# Reshaping a nanobody interface for ribosomal protein uS17m

The starting design was a 117-residue nanobody modelled against small ribosomal subunit protein uS17m from Schizosaccharomyces. All structures here were computed, and every effect on binding is a prediction rather than a measurement.

Target sequence: MKLNYVGIVISRAMPKTAKVRVAKEKFHPVVKKYVTQYQNYMVQDDLNCNVGDAVTIQPCRPRSATKRFEIIKILSTANRMSPASEISKE

Starting nanobody: QVQLQESGGGLVQPGGSLRLSCAASGSIFNSVFLGWYRQAPGKQREPVAISIGLRVTMYAEPVKGRFTISRDNAQNKVYLQMNSLKPEDTAVYYCWLLHWLRASDSWGQGTQVTVSS

In silico complex, binder last:
């Protein structure tokens, strides 16, 4: 089964590698509802995406110890973005 | 499908402020990423601010510290507060919403922001 995720490219520190923050659904057994969880993945980027791009990723054969996903589609295009906050304020 | 309508654009002097609003015709509570993009004449559309869930907000480097994205889920609205505006901020600003479960996005029609003395 292919397990595709949608996320935003949040950094590109290395060639052909992007960090993507994905949204996932998870069933919460206590409240018995699906909730959104976010997770960062280091992914293979053969499409040369920019920070801020919305992308679809899928599992791929391991490219390194941490790189087990690849970008397969760009849903939007961006020039450059940086994360402004990772705090739960506001 | 969610429809998006921007408002609040206009002509403003450098150093001024504007607050853009985006009204959504459907629920924006679940399964969405929200953002603002802009397109200056002769340039490609670029992201300005993107909200990823409740904890992560990303800003384009030229607007960091000057622009703030926020949302009002009760009114189905997204805002962009733009302070300390510069002539290079002149562009059409678009509201953007991505349904991440469906991997599809929606765009507003755009609102013109002009920063000129």
């Amino acid at each position: 089964m292919k397990l595709n995720y949608v996320g935003i490219v949040i950094s590109r520190a290395m060639p052909k590698t992007a960090k993507v923050r994905v949204a996932k659904e998870k069933f919460h057994p206590v409240v018995k509802k699906y909730v959104t969880q976010y997770q960062n993945y280091m992914v293979q980027d053969d499409l040369n995406c920019n920070v801020g791009d919305a992308v679809t990723i899928q599992p791929c054969r391991p490219r390194s110890a941490t790189k087990r996903f690849e970008i397969i589609k760009i849903l939007s295009t961006a020039n450059r973005m940086s994360p402004a906050s990772e705090i739960s304020k506001e | 499908q969610v429809q998006l309508q921007e408002s609040g654009g206009g002509l403003v002097q450098p150093g001024g402020s504007l607050r853009l609003s985006c009204a959504a015709s459907g629920s924006i509570f679940n399964s969405v990423f929200l953002g603002w993009y802009r397109q200056a004449p002769g340039k490609q559309r670029e992201p300005v601010a993107i909200s990823i869930g409740l904890r992560v907000t990303m800003y384009a480097e030229p607007v960091k510290g000057r622009f703030t994205i926020s949302r009002d889920n009760a009114q189905n609205k997204v805002y962009l507060q733009m302070n300390s505006l510069k002539p290079e901020d002149t562009a059409v600003y678009y509201c953007w919403l991505l349904h991440w479960l469906r991997a599809s996005d929606s765009w507003g029609q755009g609102t013109q922001v002009t920063v000129s003395s």

Residues are numbered sequentially along each chain, without an antibody numbering scheme. In the binder's first loop, CDR1, Phe33 lay on target Val6, Gly7, Ile8, Ala23 and Tyr38. CDR2 covered target Ile8, Ile10 and Arg21 and made backbone hydrogen bonds with the target's C-terminal stretch. From CDR3, Trp100 reached across target Val6, Ala23, Lys24, Glu25 and Thr36.

Each variant was built on the baseline, the best design so far, and compared with it.

## 1. Met58→Ser + Tyr59→Leu

In the predictions, this CDR2 pair appeared to compromise binding severely. Met58 had packed against target Ile8, Ile10, Met81 and Ser82, while Tyr59 paired with the backbone of Ser82. The variant could not be placed reliably. Serine may be too small and polar for that hydrophobic patch, though its effect was not isolated.

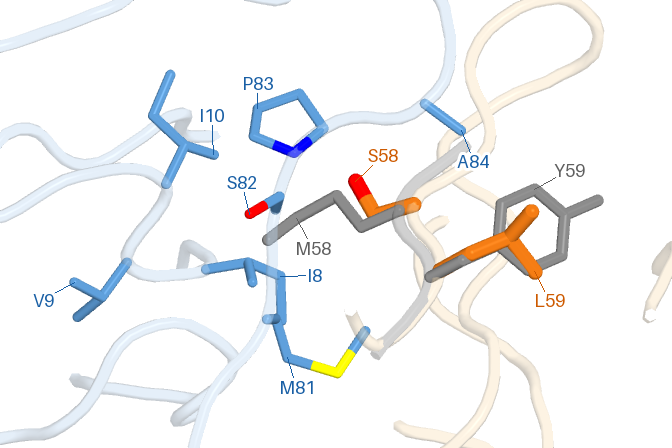
Met58→Ser + Tyr59→Leu laid onto the earlier pose, with old side chains gray, new ones orange, and target residues including Ile8, Ile10 and Met81 blue. Each close-up shows one of several predicted models, with close polar atoms joined by dashes; the description keeps to bonds found in a majority of the models.

## 2. Ile50→His + Arg55→Val + Thr57→Tyr

As a result of these CDR2 mutations, predicted affinity was lost. Ile50 had rested on target Gly52 and Met81, Thr57 had bonded to the target backbone at Ala84 and Ser85, and Arg55 had only grazed the surface. The new pose was uncertain, but polar histidine may be a poor neighbour for Met81.

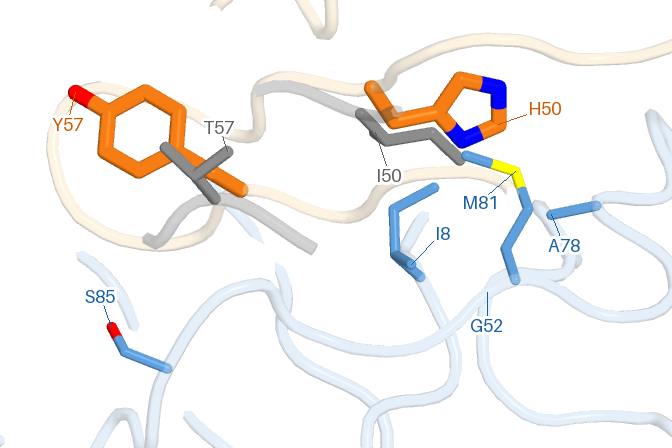
Thr57→Tyr + Ile50→His, with target Gly52, Met81 and Ser85.

## 3. Phe33→Trp + Ile50→Val

This variant's modelled affinity was far lower than the baseline's. No dependable pose emerged. Tryptophan might crowd the place Phe33 occupied over target Gly7 and Ile8, while the shorter valine might fall short of target Met81.

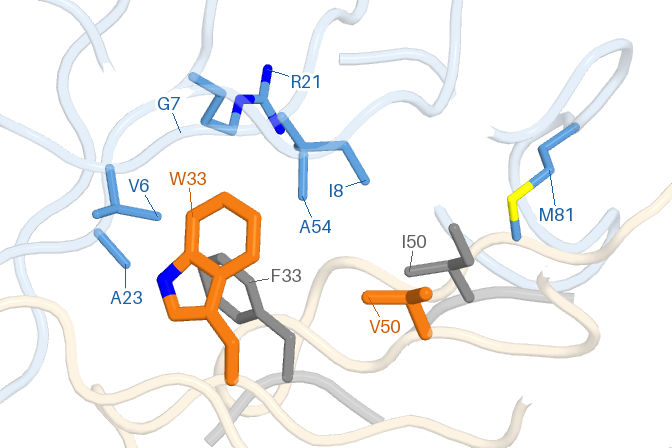
Phe33→Trp + Ile50→Val, with target Gly7, Ile8, Ala23 and Met81.

## 4. Arg55→His + Leu98→Trp

These mutations were predicted to leave the nanobody much less able to bind. Arg55 had only brushed target Ser85 and Glu86, as CDR3's Leu98 had target Val6, Ala54 and Leu75. Such light contacts did not explain the drop, and the variant's placement was unclear.

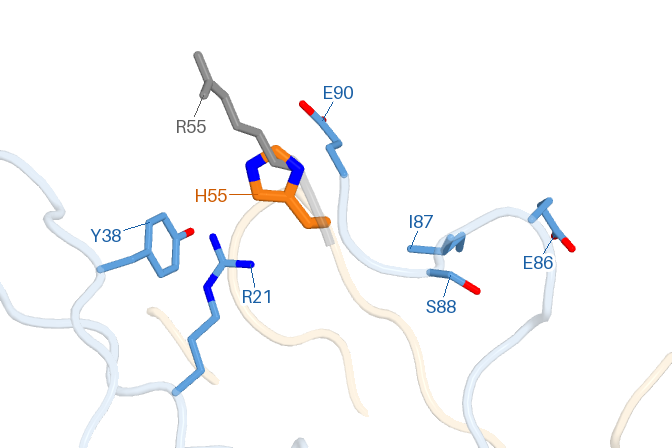
Arg55→His, with target Arg21, Tyr38 and Glu86.

## 5. Ser31→Lys + Ile52→Leu

This pair seemed to leave computed affinity higher. In CDR1, Ser31 had lacked a steady partner, whereas Lys31 formed a salt bridge with target Glu25. Leu52 kept isoleucine's packing on target Ile8 and Arg21, gave up Tyr38, and hydrogen-bonded to Arg21 through its backbone, as did binder Gly53. The new charge pair plausibly helped, though either mutation could have contributed. Both entered the baseline.

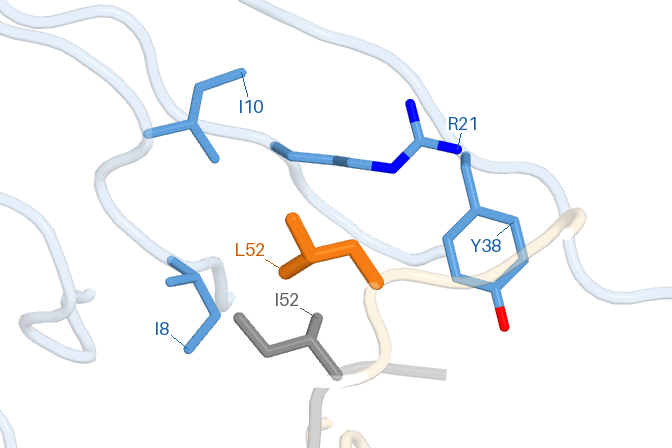
Ile52→Leu, with target Ile8, Ile10, Arg21 and Tyr38.

## 6. Phe33→Arg + Tyr59→Ala

Computationally, this variant bound very unfavorably compared with the new baseline. There, Phe33 covered target Ile8, Val22, Ala23 and Tyr38, while Tyr59 merely skimmed target Ile87. The new contacts could not be trusted, but burying arginine's charge on a largely nonpolar patch would probably be costly.

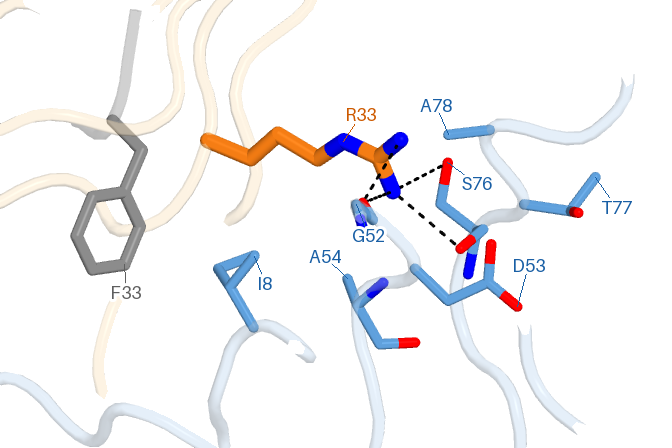
Phe33→Arg, with target Ile8, Gly52, Asp53 and Ala54.

## 7. Gly53→Ser + Trp100→Tyr

In the models, these mutations appeared to weaken binding. Gly53's backbone bond to target Arg21 gave way to Ser53 packing on target Tyr38. Tyr100 kept tryptophan's contacts with target Val6 and Ala23, and hydrogen-bonded to Thr36 instead of packing against it. The binder shifted, drawing its Phe33 off target Val22 and Tyr38, so the cost may have spread beyond the mutated sites.

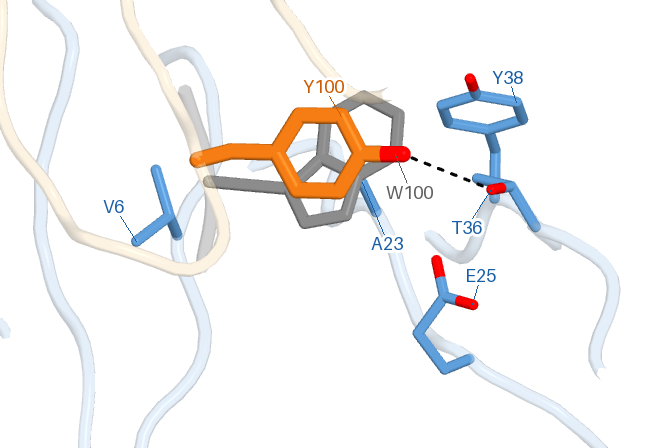
Trp100→Tyr, with target Val6, Ala23 and Thr36.

## 8. Gly53→Ser + Leu54→Asp + Trp100→Tyr

With these three mutations, predicted affinity fell. Ser53 and Tyr100 hydrogen-bonded to target Tyr38 and Glu25, respectively, but Asp54 lost leucine's packing on Tyr38. The pose moved, and binder residues 52 and 53 lost their backbone bonds to target Arg21. The new polar contacts apparently did not cover those losses.

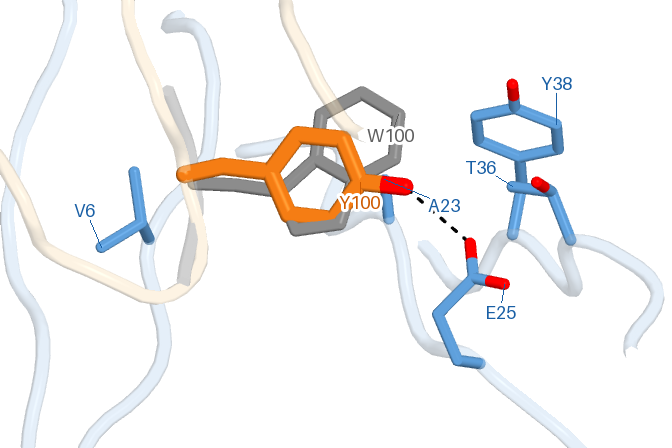
Trp100→Tyr, with target Val6, Ala23 and Glu25.

## 9. Leu54→Ile + Met58→Thr

The variant's computed affinity was lower than the baseline's. In an altered pose, Ile54 hardly reached target Tyr38, against which leucine had packed. Thr58 found no steady partner, whereas methionine had touched target Ile10 and Gly52. As with serine earlier, a short polar residue at 58 may have lacked the necessary reach.

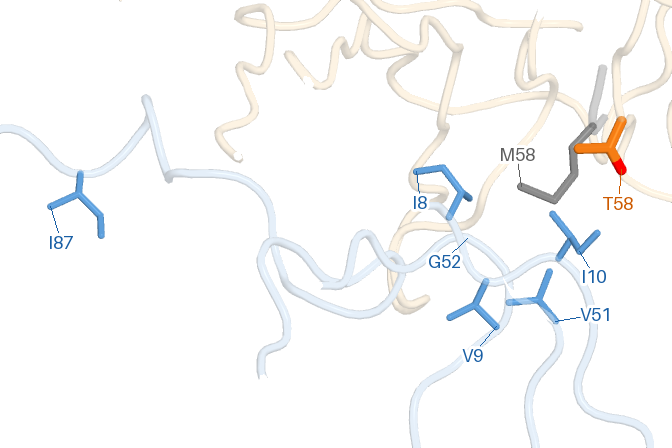
Met58→Thr, with target Ile8, Ile10 and Gly52.

## 10. Gly53→Ala + Asp105→Arg

This pair was expected to leave the nanobody less able to bind. Gly53 had bonded through its backbone to target Arg21, and CDR3's Asp105 had lightly touched target Leu75. Without a reliable pose for the variant, the contacts could not identify the cause.

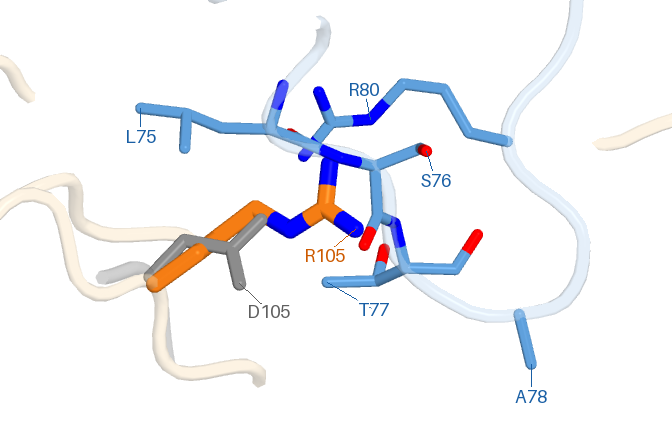
Asp105→Arg laid onto the earlier pose, with target Leu75, Thr77 and Arg80.

## 11. Asn30→Ser + Leu98→His + Asp105→Gly

These mutations seemed to leave predicted affinity far lower. Asn30 and Asp105 had made only glancing contact with target Thr36 and Leu75, respectively, while Leu98 sat against target Val6. The binding geometry was unresolved. Histidine may have spoiled that nonpolar contact, or glycine may have loosened CDR3.

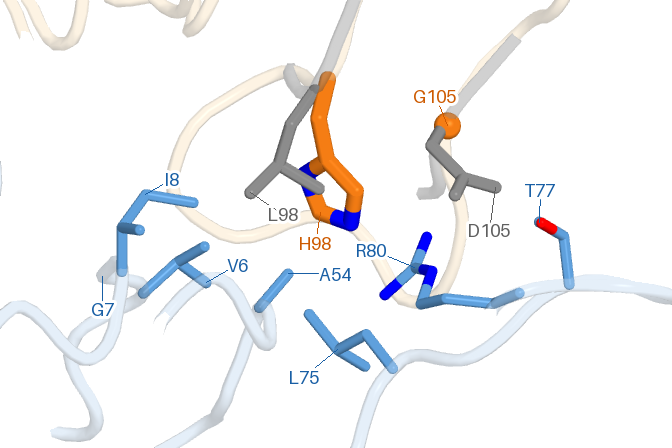
Leu98→His + Asp105→Gly laid onto the earlier pose, with target Val6, Ala54 and Leu75.

## 12. Gly53→Met + Leu54→Trp + Trp100→Met

In computed binding, this variant compared very poorly with the baseline. It added bulk where Gly53 and Leu54 had met target Arg21 and Tyr38, and removed the broad ring covering target Val6, Ala23 and Thr36. Either change could have hurt, and no convincing pose was available to distinguish them.

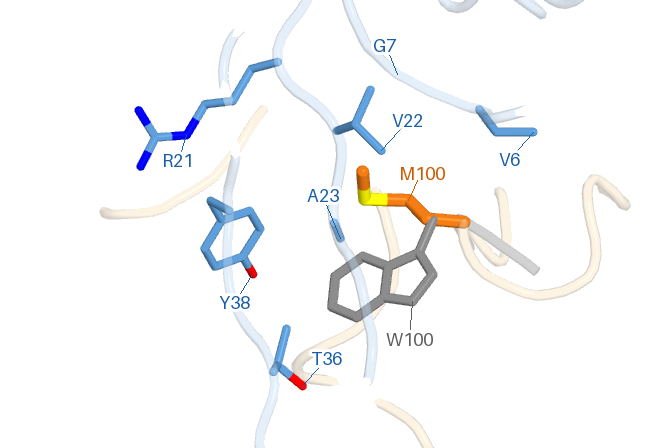
Trp100→Met, with target Val6, Ala23 and Thr36.

## 13. Gly53→Ser + Leu54→Glu + Trp100→Tyr

According to the predictions, this combination compromised binding. Ser53 packed against and hydrogen-bonded to target Tyr38, but Glu54 lost leucine's contact there, and the pose shifted. Tyr100 held target Val6 and Ala23 without Thr36. All three variants pairing Ser53 with Tyr100 fell behind, so the acids at 54 were unlikely to be the whole explanation.

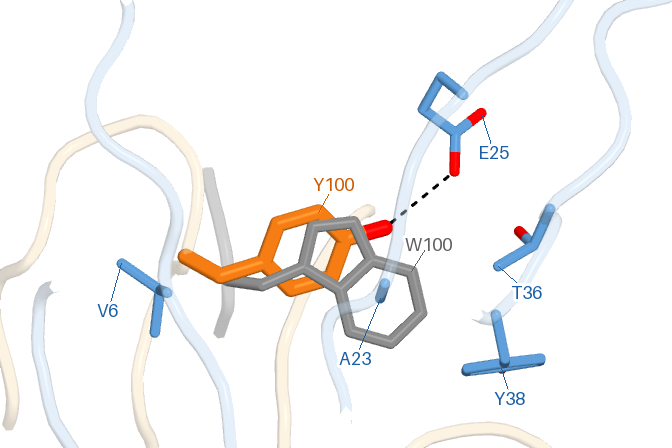
Trp100→Tyr, with target Val6, Ala23, Thr36 and Tyr38.

## 14. Leu52→Ile + Val56→Asp + Tyr59→Ile

As a result of these CDR2 mutations, predicted affinity was gained. Val56 had simply packed against target Arg21; Asp56 kept that contact, added a salt bridge to it, and reached target Ile87. Unlike the barely engaged Tyr59, Ile59 paired with the target backbone at Ser82 and rested on Ala84. The restored Ile52 regained target Tyr38, although binder residues 52 and 53 lost their backbone bonds to Arg21.

Charge pairing and a closer fit to the C-terminal stretch may both have helped. All three mutations were carried forward alongside Lys31.

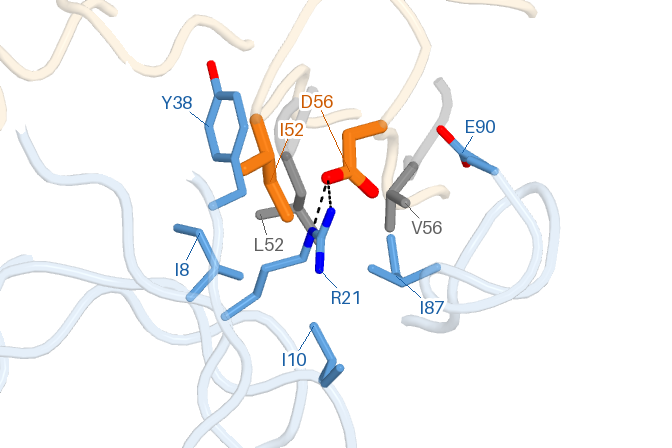
Leu52→Ile + Val56→Asp, with the old binder laid onto the new pose beside target Ile8, Arg21, Tyr38 and Ile87.

## 15. Thr57→Pro + Met58→Trp

Modelled affinity for this variant was far below that of the updated baseline. Pro57 lost threonine's backbone bond to target Ala84. Met58 had nestled among target Ile10, Met81, Ser82 and Pro83, but Trp58 lay on Val51 instead. The binder moved, and its Asp56 no longer packed against target Arg21. The rigid indole may not have fitted where flexible methionine did, though proline could share the blame.

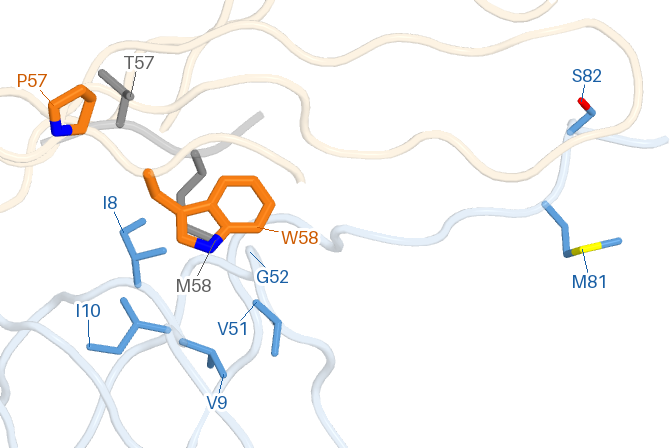
Met58→Trp + Thr57→Pro, with target Ile10, Val51, Met81 and Ser82.

## 16. Gly53→Ser + Asp105→Ser

This pair was predicted to leave the nanobody better able to bind. Ser53 packed against target Tyr38, which glycine had scarcely reached, and binder Asp56 gained a hydrogen bond to the backbone of target Ser88. Ser105 gave up aspartate's faint contact with target Leu75.

The contacts suggested a benefit in CDR2, although neither mutation was tested alone. Ser53's earlier setbacks may therefore have reflected the accompanying Tyr100 or the older baseline. Both serines were kept.

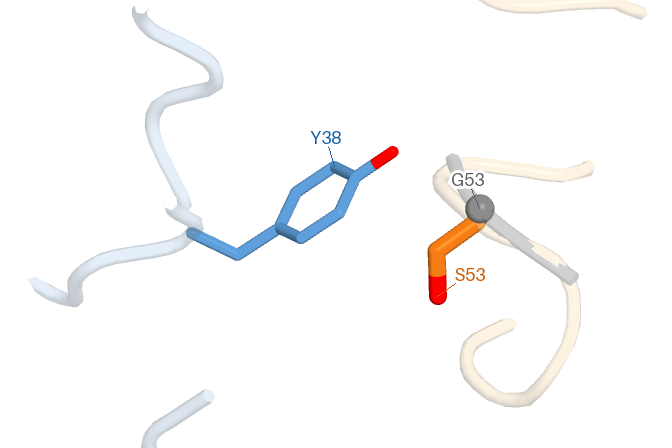
Gly53→Ser, with target Tyr38.

## 17. Ile59→Asn + Trp100→Arg

These mutations seemed to leave computed affinity much lower. Arg100 formed a salt bridge with target Glu25 but retained only Ala23 from tryptophan's broad packing surface. Asn59 lost isoleucine's hold on target Ser82 and Ala84, and the shifted binder's Pro47 and Ile50 left target Met81. A new charge pair apparently could not replace so much packing.

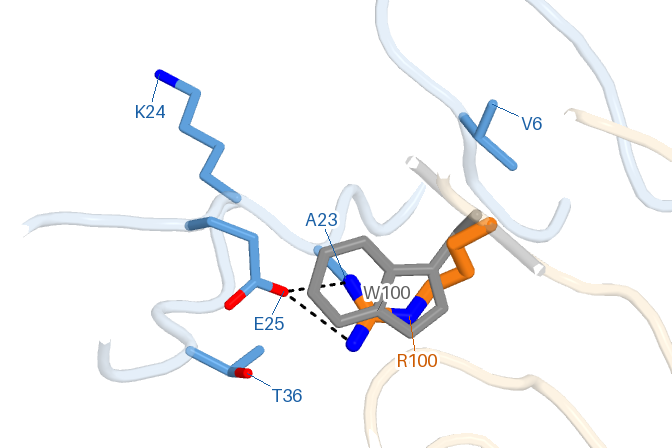
Trp100→Arg, with target Val6, Ala23, Lys24, Glu25 and Thr36.

## 18. Phe33→Tyr + Trp100→Leu

Computationally, this variant bound unfavorably compared with the baseline. Tyr33 preserved phenylalanine's packing and added hydrogen bonds to the target backbone at Val6, Arg21 and Ala23. Leu100 still touched target Val6 and Ala23 but lost Lys24, Glu25 and Thr36. That smaller footprint was a plausible cause, leaving tyrosine's own effect unknown.

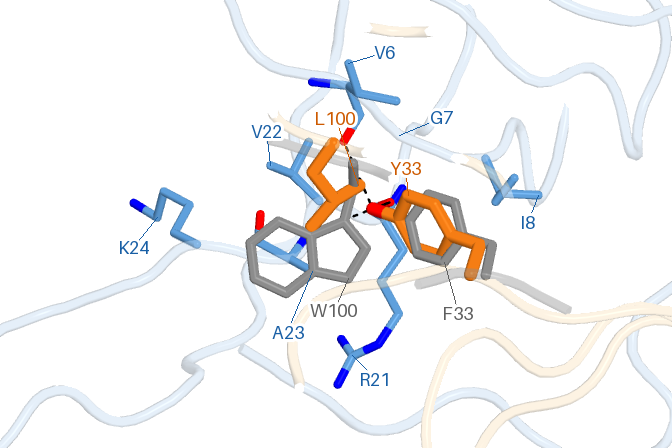
Phe33→Tyr + Trp100→Leu, with target Val6, Ile8, Arg21 and Ala23.

## 19. Phe33→Ser + Ile52→Asn + Thr57→Pro

In the predictions, this combination appeared to damage binding heavily. Of Phe33's contacts, Ser33 kept only a trace on target Ile8, while Asn52 held Ile8 but lost Arg21 and Tyr38. The pose changed, breaking binder Lys31's salt bridge with target Glu25. Pro57 retained the backbone bond to target Ala84, making the loss of hydrophobic bulk at 33 and 52 the likelier explanation.

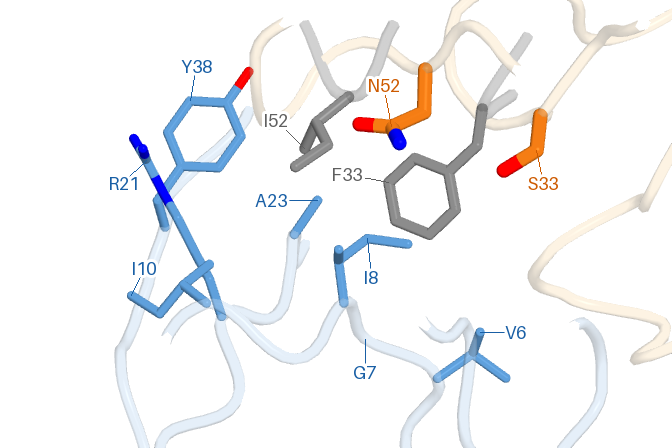
Phe33→Ser + Ile52→Asn, with target Ile8, Arg21, Ala23 and Tyr38.

## What this target wants from a binder

The best design was variant 16, with a confidently modelled interface and far better predicted binding than the start. It carried Ser31→Lys + Gly53→Ser + Val56→Asp + Tyr59→Ile + Asp105→Ser.

Final nanobody: QVQLQESGGGLVQPGGSLRLSCAASGSIFNKVFLGWYRQAPGKQREPVAISISLRDTMIAEPVKGRFTISRDNAQNKVYLQMNSLKPEDTAVYYCWLLHWLRASSSWGQGTQVTVSS

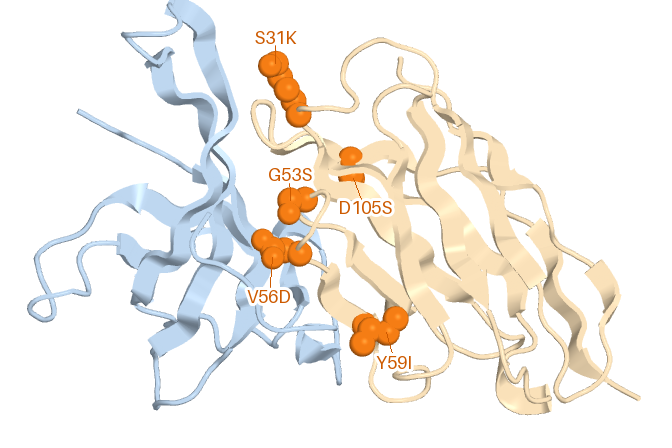
The final complex, with the target pale blue, the binder pale orange, and side chains that differ from the start as orange spheres.

The predictions favor a hydrophobic centre on the binder: Phe33 over target Val6 to Ile8 and Ala23, Ile52 against target Ile8, Arg21 and Tyr38, flexible Met58 against target Ile10 and Met81, and the broad ring of Trp100 spanning target Val6, Ala23 to Glu25, and Thr36. Nonpolar Ile50 and Leu98 add supporting contacts.

Around that centre they favor complementary charges, with Lys31 facing target Glu25 and Asp56 facing target Arg21. They also favor a small serine at 53 beside target Tyr38, and backbone pairing from binder residues 57 and 59 to target Ala84 and Ser82.

They disfavor small polar residues at 33, 52 and 58, tryptophan at 33 or 58, arginine at 33, and trading Trp100's packing for a hydrogen bond or salt bridge. Because mutations came in groups, these preferences remain inferences, but new polar contacts generally fared best when the central hydrophobic side chains stayed in place.